The target is a ferric iron ABC transporter from Gammaproteobacteria, possibly a single domain of it: MSRTLTVKDLTCKYEDQVVLESLSLKVKKGEIVCLLGASGCGKTTLLKAISGLLPLSAGRIKLNGNVIDDGKHWTPPEQRNIGMIFQDYALFPHLTVAENICFGIRDLAKEVQKERVEQMLEMVHLQDLGDRYPHQLSGGQQQRVAIARSLAYKPDLLLLDEPFSNIDTQVRHKLISQIRDIFKKRVLRRSL

The starting design is a 63-residue minibinder: MSEKEMHIKQMESIVEEFKKVSDEDEKLRIRNKLDYLYLIISKFYGNDEELEKAYKKAKRESR

Predicted complex (target, then binder):
């Protein structure tokens, strides 16, 4: 049975303090997992560990059947193809909307980049705003640009941390449905 | 070593990988590794001045 992500008995420390202890999580092919929990519950630590920015103290992470961290083997973050959408996003303020969206796909042909940006803007309902800068957008629009940026490189896994707080309910439901259709995944909620 | 120092070292490591390669397609792929790494870093640290400076330096050194 294939798995998209398996986290087994994960232990992580932050400044020599254990923040996550013996955490296990499985994300099956076709599932979307939304991480829930109060600030300080270890969500950021878990996301750093899965993305490769924080080495494990113990446990194992597998992605698509391949070990990406088990304390001995460590796959660099840039080779994991994981998308992440956070509540507090960080658009590059000196780049336009289009430049933000294509930031991770600049190795593709320029025509492919342009087509991808147009597709992503349509998906998040920001058509015609590609030449704008982040400061010219509302918070909800900036959040949608961050979503588009995370989807533009077609990640194998998408991790969500309350990504739609600044988006009205009807737009949020449409966007979730569109994300689900692209990845053929269902939304699940997990508490830490 | 702090988390920021570790991320700066990762960007520098990509620059060293770039310098060892002569194939133009592989150079382009390595440059995108740098961009993708910085994208992941920026999701956790925002527009941190120290990390941005290191990224811009790495971009100049991988042209």
């Amino acid at each position: 049975m294939s798995r998209t992500l398996t986290v087994k008995d994960l232990t992580c420390k932050y400044e020599d303090q254990v923040v996550l202890e013996s955490l296990s999580l499985k994300v099956k092919k076709g599932e979307i997992v939304c991480l829930l929990g109060a600030s300080g519950c270890g969500k950021t630590t878990l996301l750093k560990a899965i993305s490769g920015l924080l080495p494990l103290s113990a446990g194992r992470i597998k992605l698509n059947g391949n070990v990406i961290d088990d304390g001995k083997h460590w796959t660099p973050p840039e080779q994991r193809n994981i998308g992440m959408i956070f509540q507090d996003y960080a658009l590059f303020p000196h780049l336009t909307v289009a430049e933000n969206i294509c930031f991770g796909i600049r190795d593709l042909a320029k025509e492919v980049q342009k087509e991808r940006v147009e597709q992503m803007l349509e998906m998040v309902h920001l058509q015609d705003l590609g030449d704008r800068y982040p400061h010219q957008l509302s918070g909800g629009q900036q959040q949608r640009v961050a979503i588009a940026r995370s989807l533009a490189y077609k990640p194998d896994l998408l991790l969500l941390d309350e990504p739609f707080s600044n988006i009205d309910t009807q737009v949020r439901h449409k966007l979730i449905s569109q994300i689900r259709d692209i990845f053929k995944k269902r939304v699940l909620r997990r508490s830490l | 070593m702090s988390e920021k120092e570790m991320h700066i070292k990762q960007m520098e490591s990509i620059v060293e990988e770039f310098k060892k390669v002569s194939d133009e397609d592989e150079k382009l792929r390595i440059r995108n590794k740098l961009d993708y790494l910085y994208l992941i870093i920026s999701k956790f640290y925002g527009n941190d001045e120290e990390l941005e400076k290191a990224y811009k330096k790495a971009k100049r050194e991988s042209r």

The target offers a nonpolar patch around L53, M84 and F86, the aromatic rings of F92 and F103, an acidic E78, and a loop running from G104 to D107. The binder lays its second helix across this site, with support from the other two. Every structure here is a model, and every outcome is computed from such models rather than measured. Each round mutates the incumbent, the best design so far.

Round 1 tries R63Q at the binder's tail, where the arginine makes no steady contact with the target. The variant comes out level in the prediction and is set aside. Glutamine finds no partner either, so this charge seems to matter little.

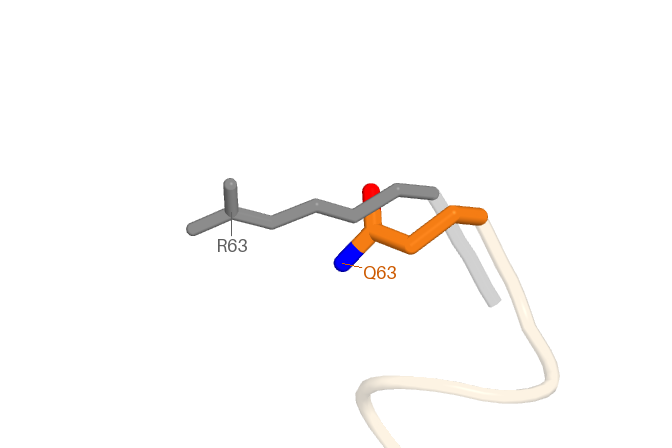
R63Q, with no target residue near enough to draw; close-ups show old side chains in gray, new ones in orange and target residues in blue. These views use one predicted model apiece and draw its polar contacts as dashes; only those that persist from model to model count as bonds in the text.

Round 2 makes D35N in the second helix, where the aspartate rests against the target's F103. The variant comes out ahead in the prediction and becomes the incumbent. Asparagine keeps that packing and adds a hydrogen bond to the F103 backbone. The likely reason is that an amide can donate a hydrogen bond, which a charged carboxylate cannot.

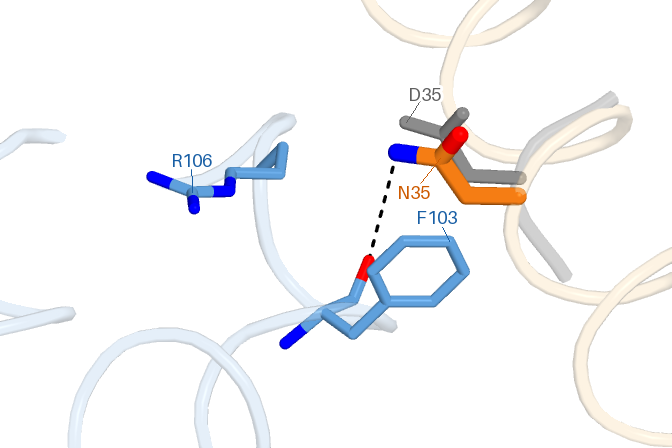
D35N beside the target's F103 and R106.

Round 3 combines M6R+Q10R+Y36R. In the first helix, M6 touches the target's L53 and P55, and Q10 its W74 and E78. Y36 lies against the target's P77, E78, N81 and Y153 and bonds to the backbone of N81 and I82. In the prediction this trio comes out ahead, and it is carried forward. R6 and R36 hydrogen-bond to the target backbone at L53 and G104 respectively, while R10 forms a salt bridge with E78. Positive charge near that glutamate plausibly helps, though no one mutation can take the credit.

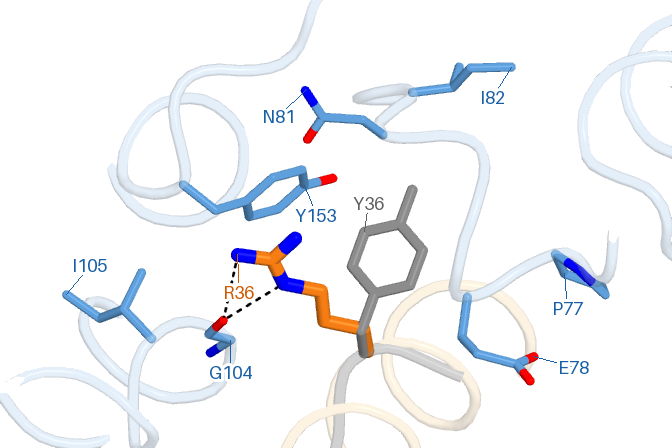
Y36R among the target's P77, E78, N81, I82, G104, I105 and Y153.

Round 4 introduces K43P, replacing a lysine that packs on the target's M84 and F86 and hydrogen-bonds to S150 and the M84 backbone. The prediction puts the two designs about even, and the incumbent stays. Proline touches the target's F86 and A90 without those bonds, suggesting that they are dispensable. Near the end of a helix, proline may also be less disruptive than usual.

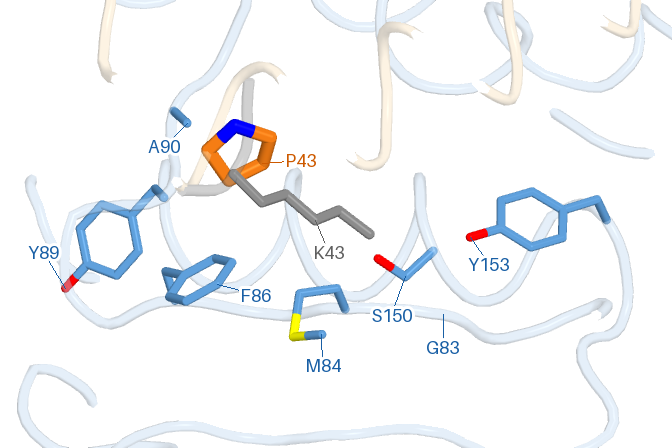
K43P near the target's M84, F86, A90 and S150.

Round 5 tests N35L+L37M+I40L. N35 bonds to the target's F103 backbone, L37 touches its P77, and I40 sits against its L53, P77 and M84. The combination comes out behind in the prediction. M37 keeps P77 and L40 trades M84 for S51, while L35 packs on F103 and R106 but cannot supply the hydrogen bond. That loss is a plausible cause, given round 2, but it is not isolated.

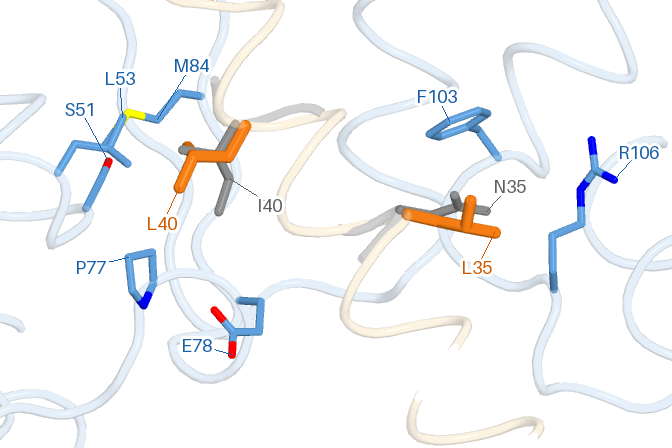
I40L and N35L with the target's S51, L53, P77, M84, F103 and R106.

Round 6 makes N32F. This asparagine hydrogen-bonds to the target's D107 and to the backbone of G104 and R106, and packs on I105 and D107. The variant comes out behind in the prediction. The ring merely leans on D107, and probably cannot make up for the bonds to the loop.

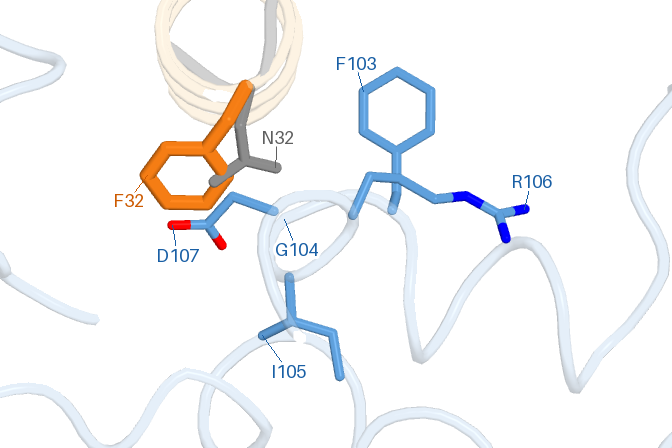
N32F against the target's loop from F103 to D107.

Round 7 joins E3D+K43R+F44S. E3 forms a salt bridge with the target's K48, K43 lies along its M84 and F86, and F44 nestles among its T44, L47, K48, L53, M84 and F86. Together they come out behind in the prediction. The shorter D3 loses the bridge, R43 brings like charge near the target's R149, and S44 only grazes the pocket. Any of these could contribute.

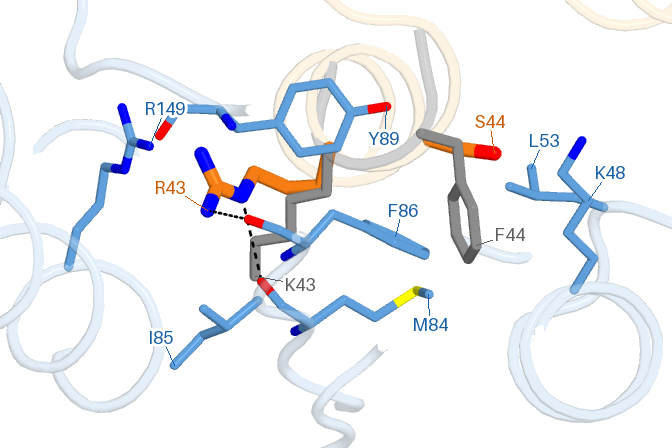
K43R and F44S near the target's K48, L53, M84, F86, Y89 and R149.

Round 8 applies R36S+L37N+Y38L. R36 spans the target's E78, G104 and Y153, L37 meets its P77, and Y38 covers its F92 and F103. The prediction has this variant coming out far behind. S36 retains only E78, N37 leaves P77 to hydrogen-bond with E78, and L38 still touches both rings. Smaller side chains at 36 and 38 probably fill the interface less well.

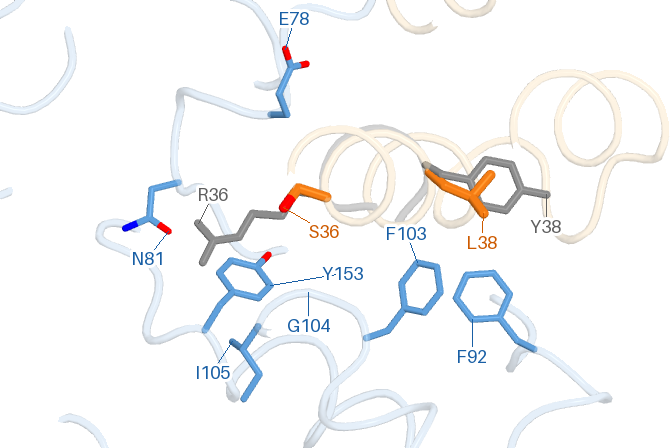
R36S and Y38L with the target's E78, F92, F103, G104 and Y153.

Round 9 tries L28V, early in the second helix, where leucine touches the target's D107. It comes out level in the prediction and is not kept. Valine preserves the contact, so leucine's extra length appears unnecessary.

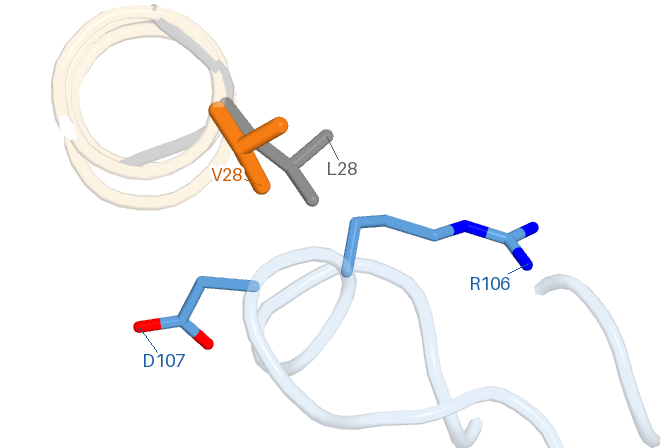
L28V next to the target's R106 and D107.

Round 10 brings together L28M+L37K+K43R, at positions touching the target's D107, P77, and M84 and F86, respectively. The set comes out behind in the prediction. M28 keeps D107, K37 shifts from P77 to E78, and R43 keeps the lysine's contacts but again approaches R149. Repulsion there or the lost proline contact may be responsible.

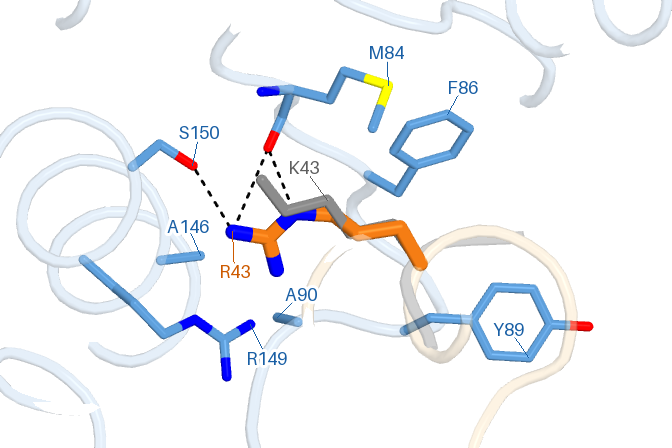
K43R with the target's M84, F86, R149 and S150.

Round 11 makes I40T+K43D+N47L. I40 contacts the target's L53, P77 and M84, K43 bonds to its M84 and S150, and N47, in the loop after the second helix, only brushes its P93. This variant comes out ahead in the prediction and takes over as incumbent. The binder's new L47 packs on the target's A90, F92 and P93, T40 keeps only L53, and D43 rests on M84 and F86 without hydrogen bonds. Added nonpolar packing and less positive charge near R149 are reasonable explanations, but their shares cannot be separated.

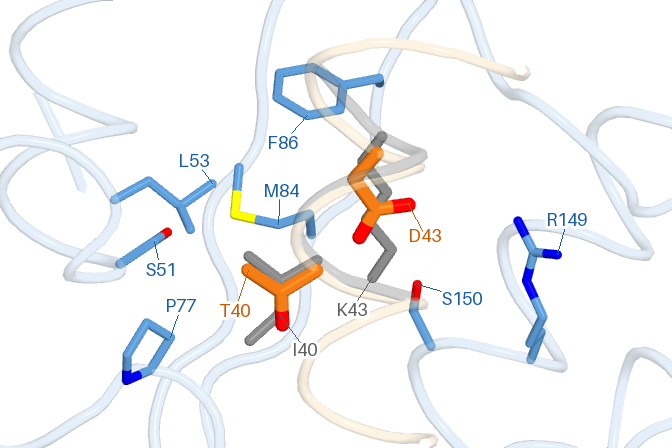
K43D and I40T near the target's L53, P77, M84, F86 and R149.

Round 12 tests R36A+Y38R+F44A. R36 packs on the target's E78, G104 and Y153 and now bonds to N81; Y38 covers the target's F92 and F103; F44 fills the pocket beside its L53 and F86. The result comes out far behind in the prediction. A36 keeps only E78 and A44 only F86, while R38 still lies on both rings. Lost packing seems to outweigh a new salt bridge between the binder's D43 and the target's R149.

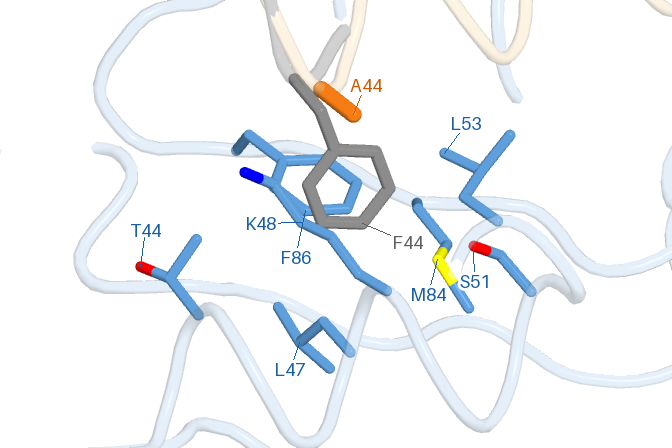
F44A amid the target's T44, L47, K48, S51, L53, M84 and F86.

Round 13 returns with L28S to the leucine touching the target's D107. The prediction shows no real difference, and leucine stays. Serine scarcely reaches R106 or D107, which suggests that this contact carries little weight.

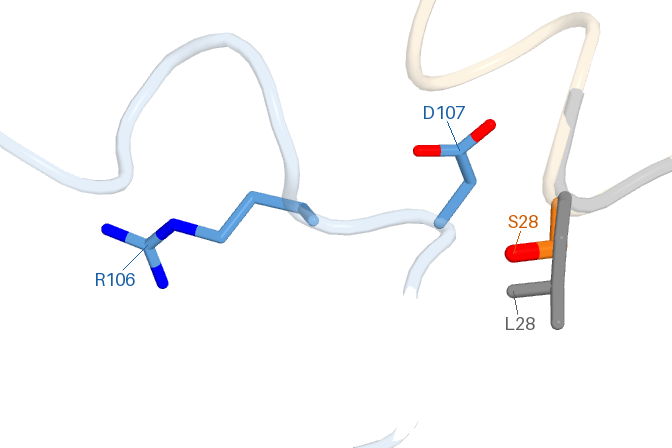
L28S beside the target's R106 and D107.

Round 14 tries R6V, removing an arginine bonded to the target's L53 backbone. The two come out about even in the prediction, and R6 remains. Valine has no steady contact, so the gain in round 3 probably owes more to R10, R36 or both.

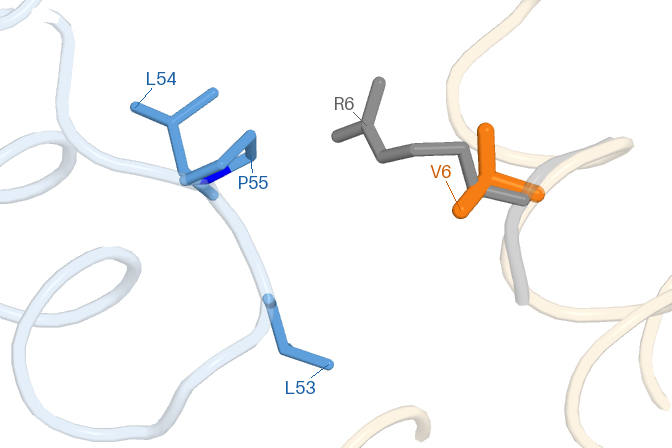
R6V near the target's L53, L54 and P55.

Round 15 combines N32I+R36L+F44K, changing the residues that bond to the target's G104–D107 loop, reach across to its Y153, and occupy the pocket beside its F86. In the prediction the variant comes out far behind. I32 touches only the target's L108, L36 keeps G104 and Y153 but loses E78 and N81, and K44 puts positive charge near the target's K48. The binder's N35 also loses F103, so the cost is probably spread over several sites.

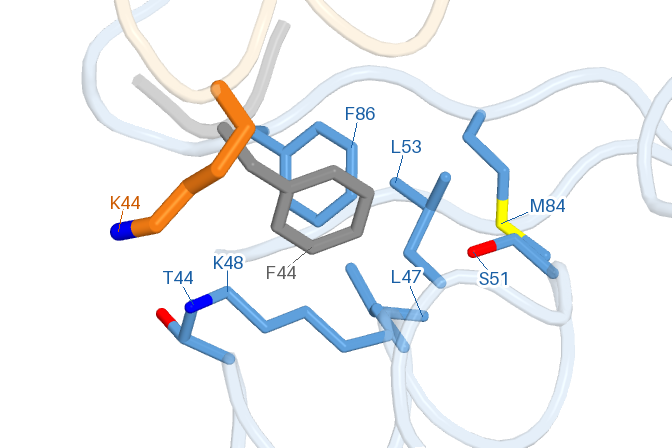
F44K with the target's T44, L47, K48, L53, M84 and F86.

Round 16 makes R6L+N32D+Y38N, where the old residues meet the target's L53, its G104–D107 loop, and its F92 and F103, respectively. These mutations come out far behind in the prediction. D32 keeps a backbone hydrogen bond with the target's D107 but sets acid against acid, while N38 and L6 hardly reach their former partners. Since position 6 tolerates valine, 32 and 38 are the likelier causes.

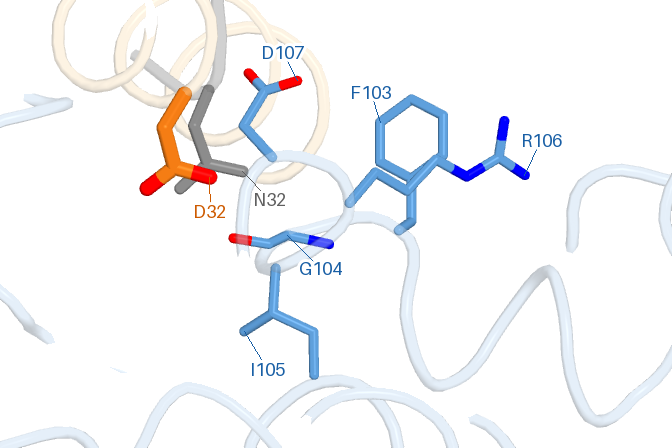
N32D beside the target's G104, I105, R106 and D107.

Round 17 tries N32K, again replacing the asparagine bonded to the target's G104, R106 and D107. It comes out behind in the prediction. Lysine packs on D107 without forming a salt bridge or the old hydrogen bonds. The loop seems to need the geometry of a short amide more than an opposite charge.

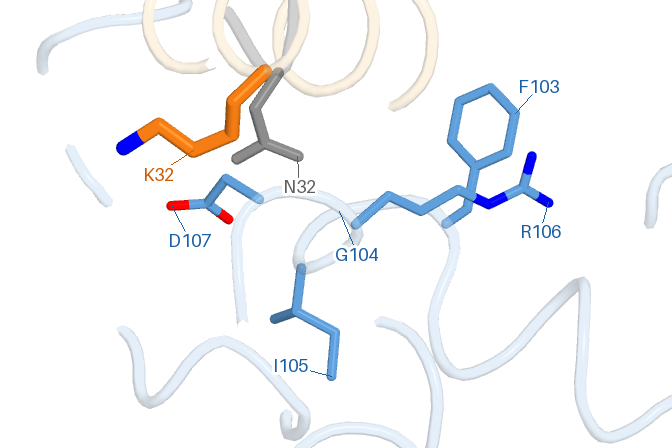
N32K beside the target's G104, I105, R106 and D107.

The best design is the incumbent from round 11, carrying M6R+Q10R+D35N+Y36R+I40T+K43D+N47L. It comes out far ahead of the start in the prediction, with a confidently modeled interface: MSEKERHIKRMESIVEEFKKVSDEDEKLRIRNKLNRLYLTISDFYGLDEELEKAYKKAKRESR

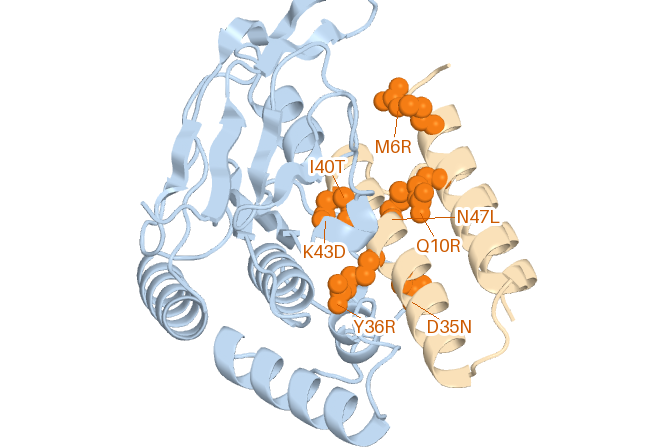
The final complex, with the target in pale blue, the binder in pale orange and side chains that differ from the start as orange spheres.

The predictions favor a binder with asparagines at 32 and 35, hydrogen-bonding to the target's F103–D107 stretch; these preferences have the clearest support, from single mutations. On the evidence of combined mutations, they also favor phenylalanine at 44 in the pocket by the target's L53, M84 and F86, tyrosine at 38 over its F92 and F103, arginines at 10 and 36 near its E78, and leucine at 47 against its A90, F92 and P93. Binder positions 6, 28 and 63 appear tolerant, and 43 does not need lysine's hydrogen bonds. The predictions argue against replacing N32, shrinking the side chains at 36, 38 or 44, and placing like charges next to the target's K48, D107 or R149.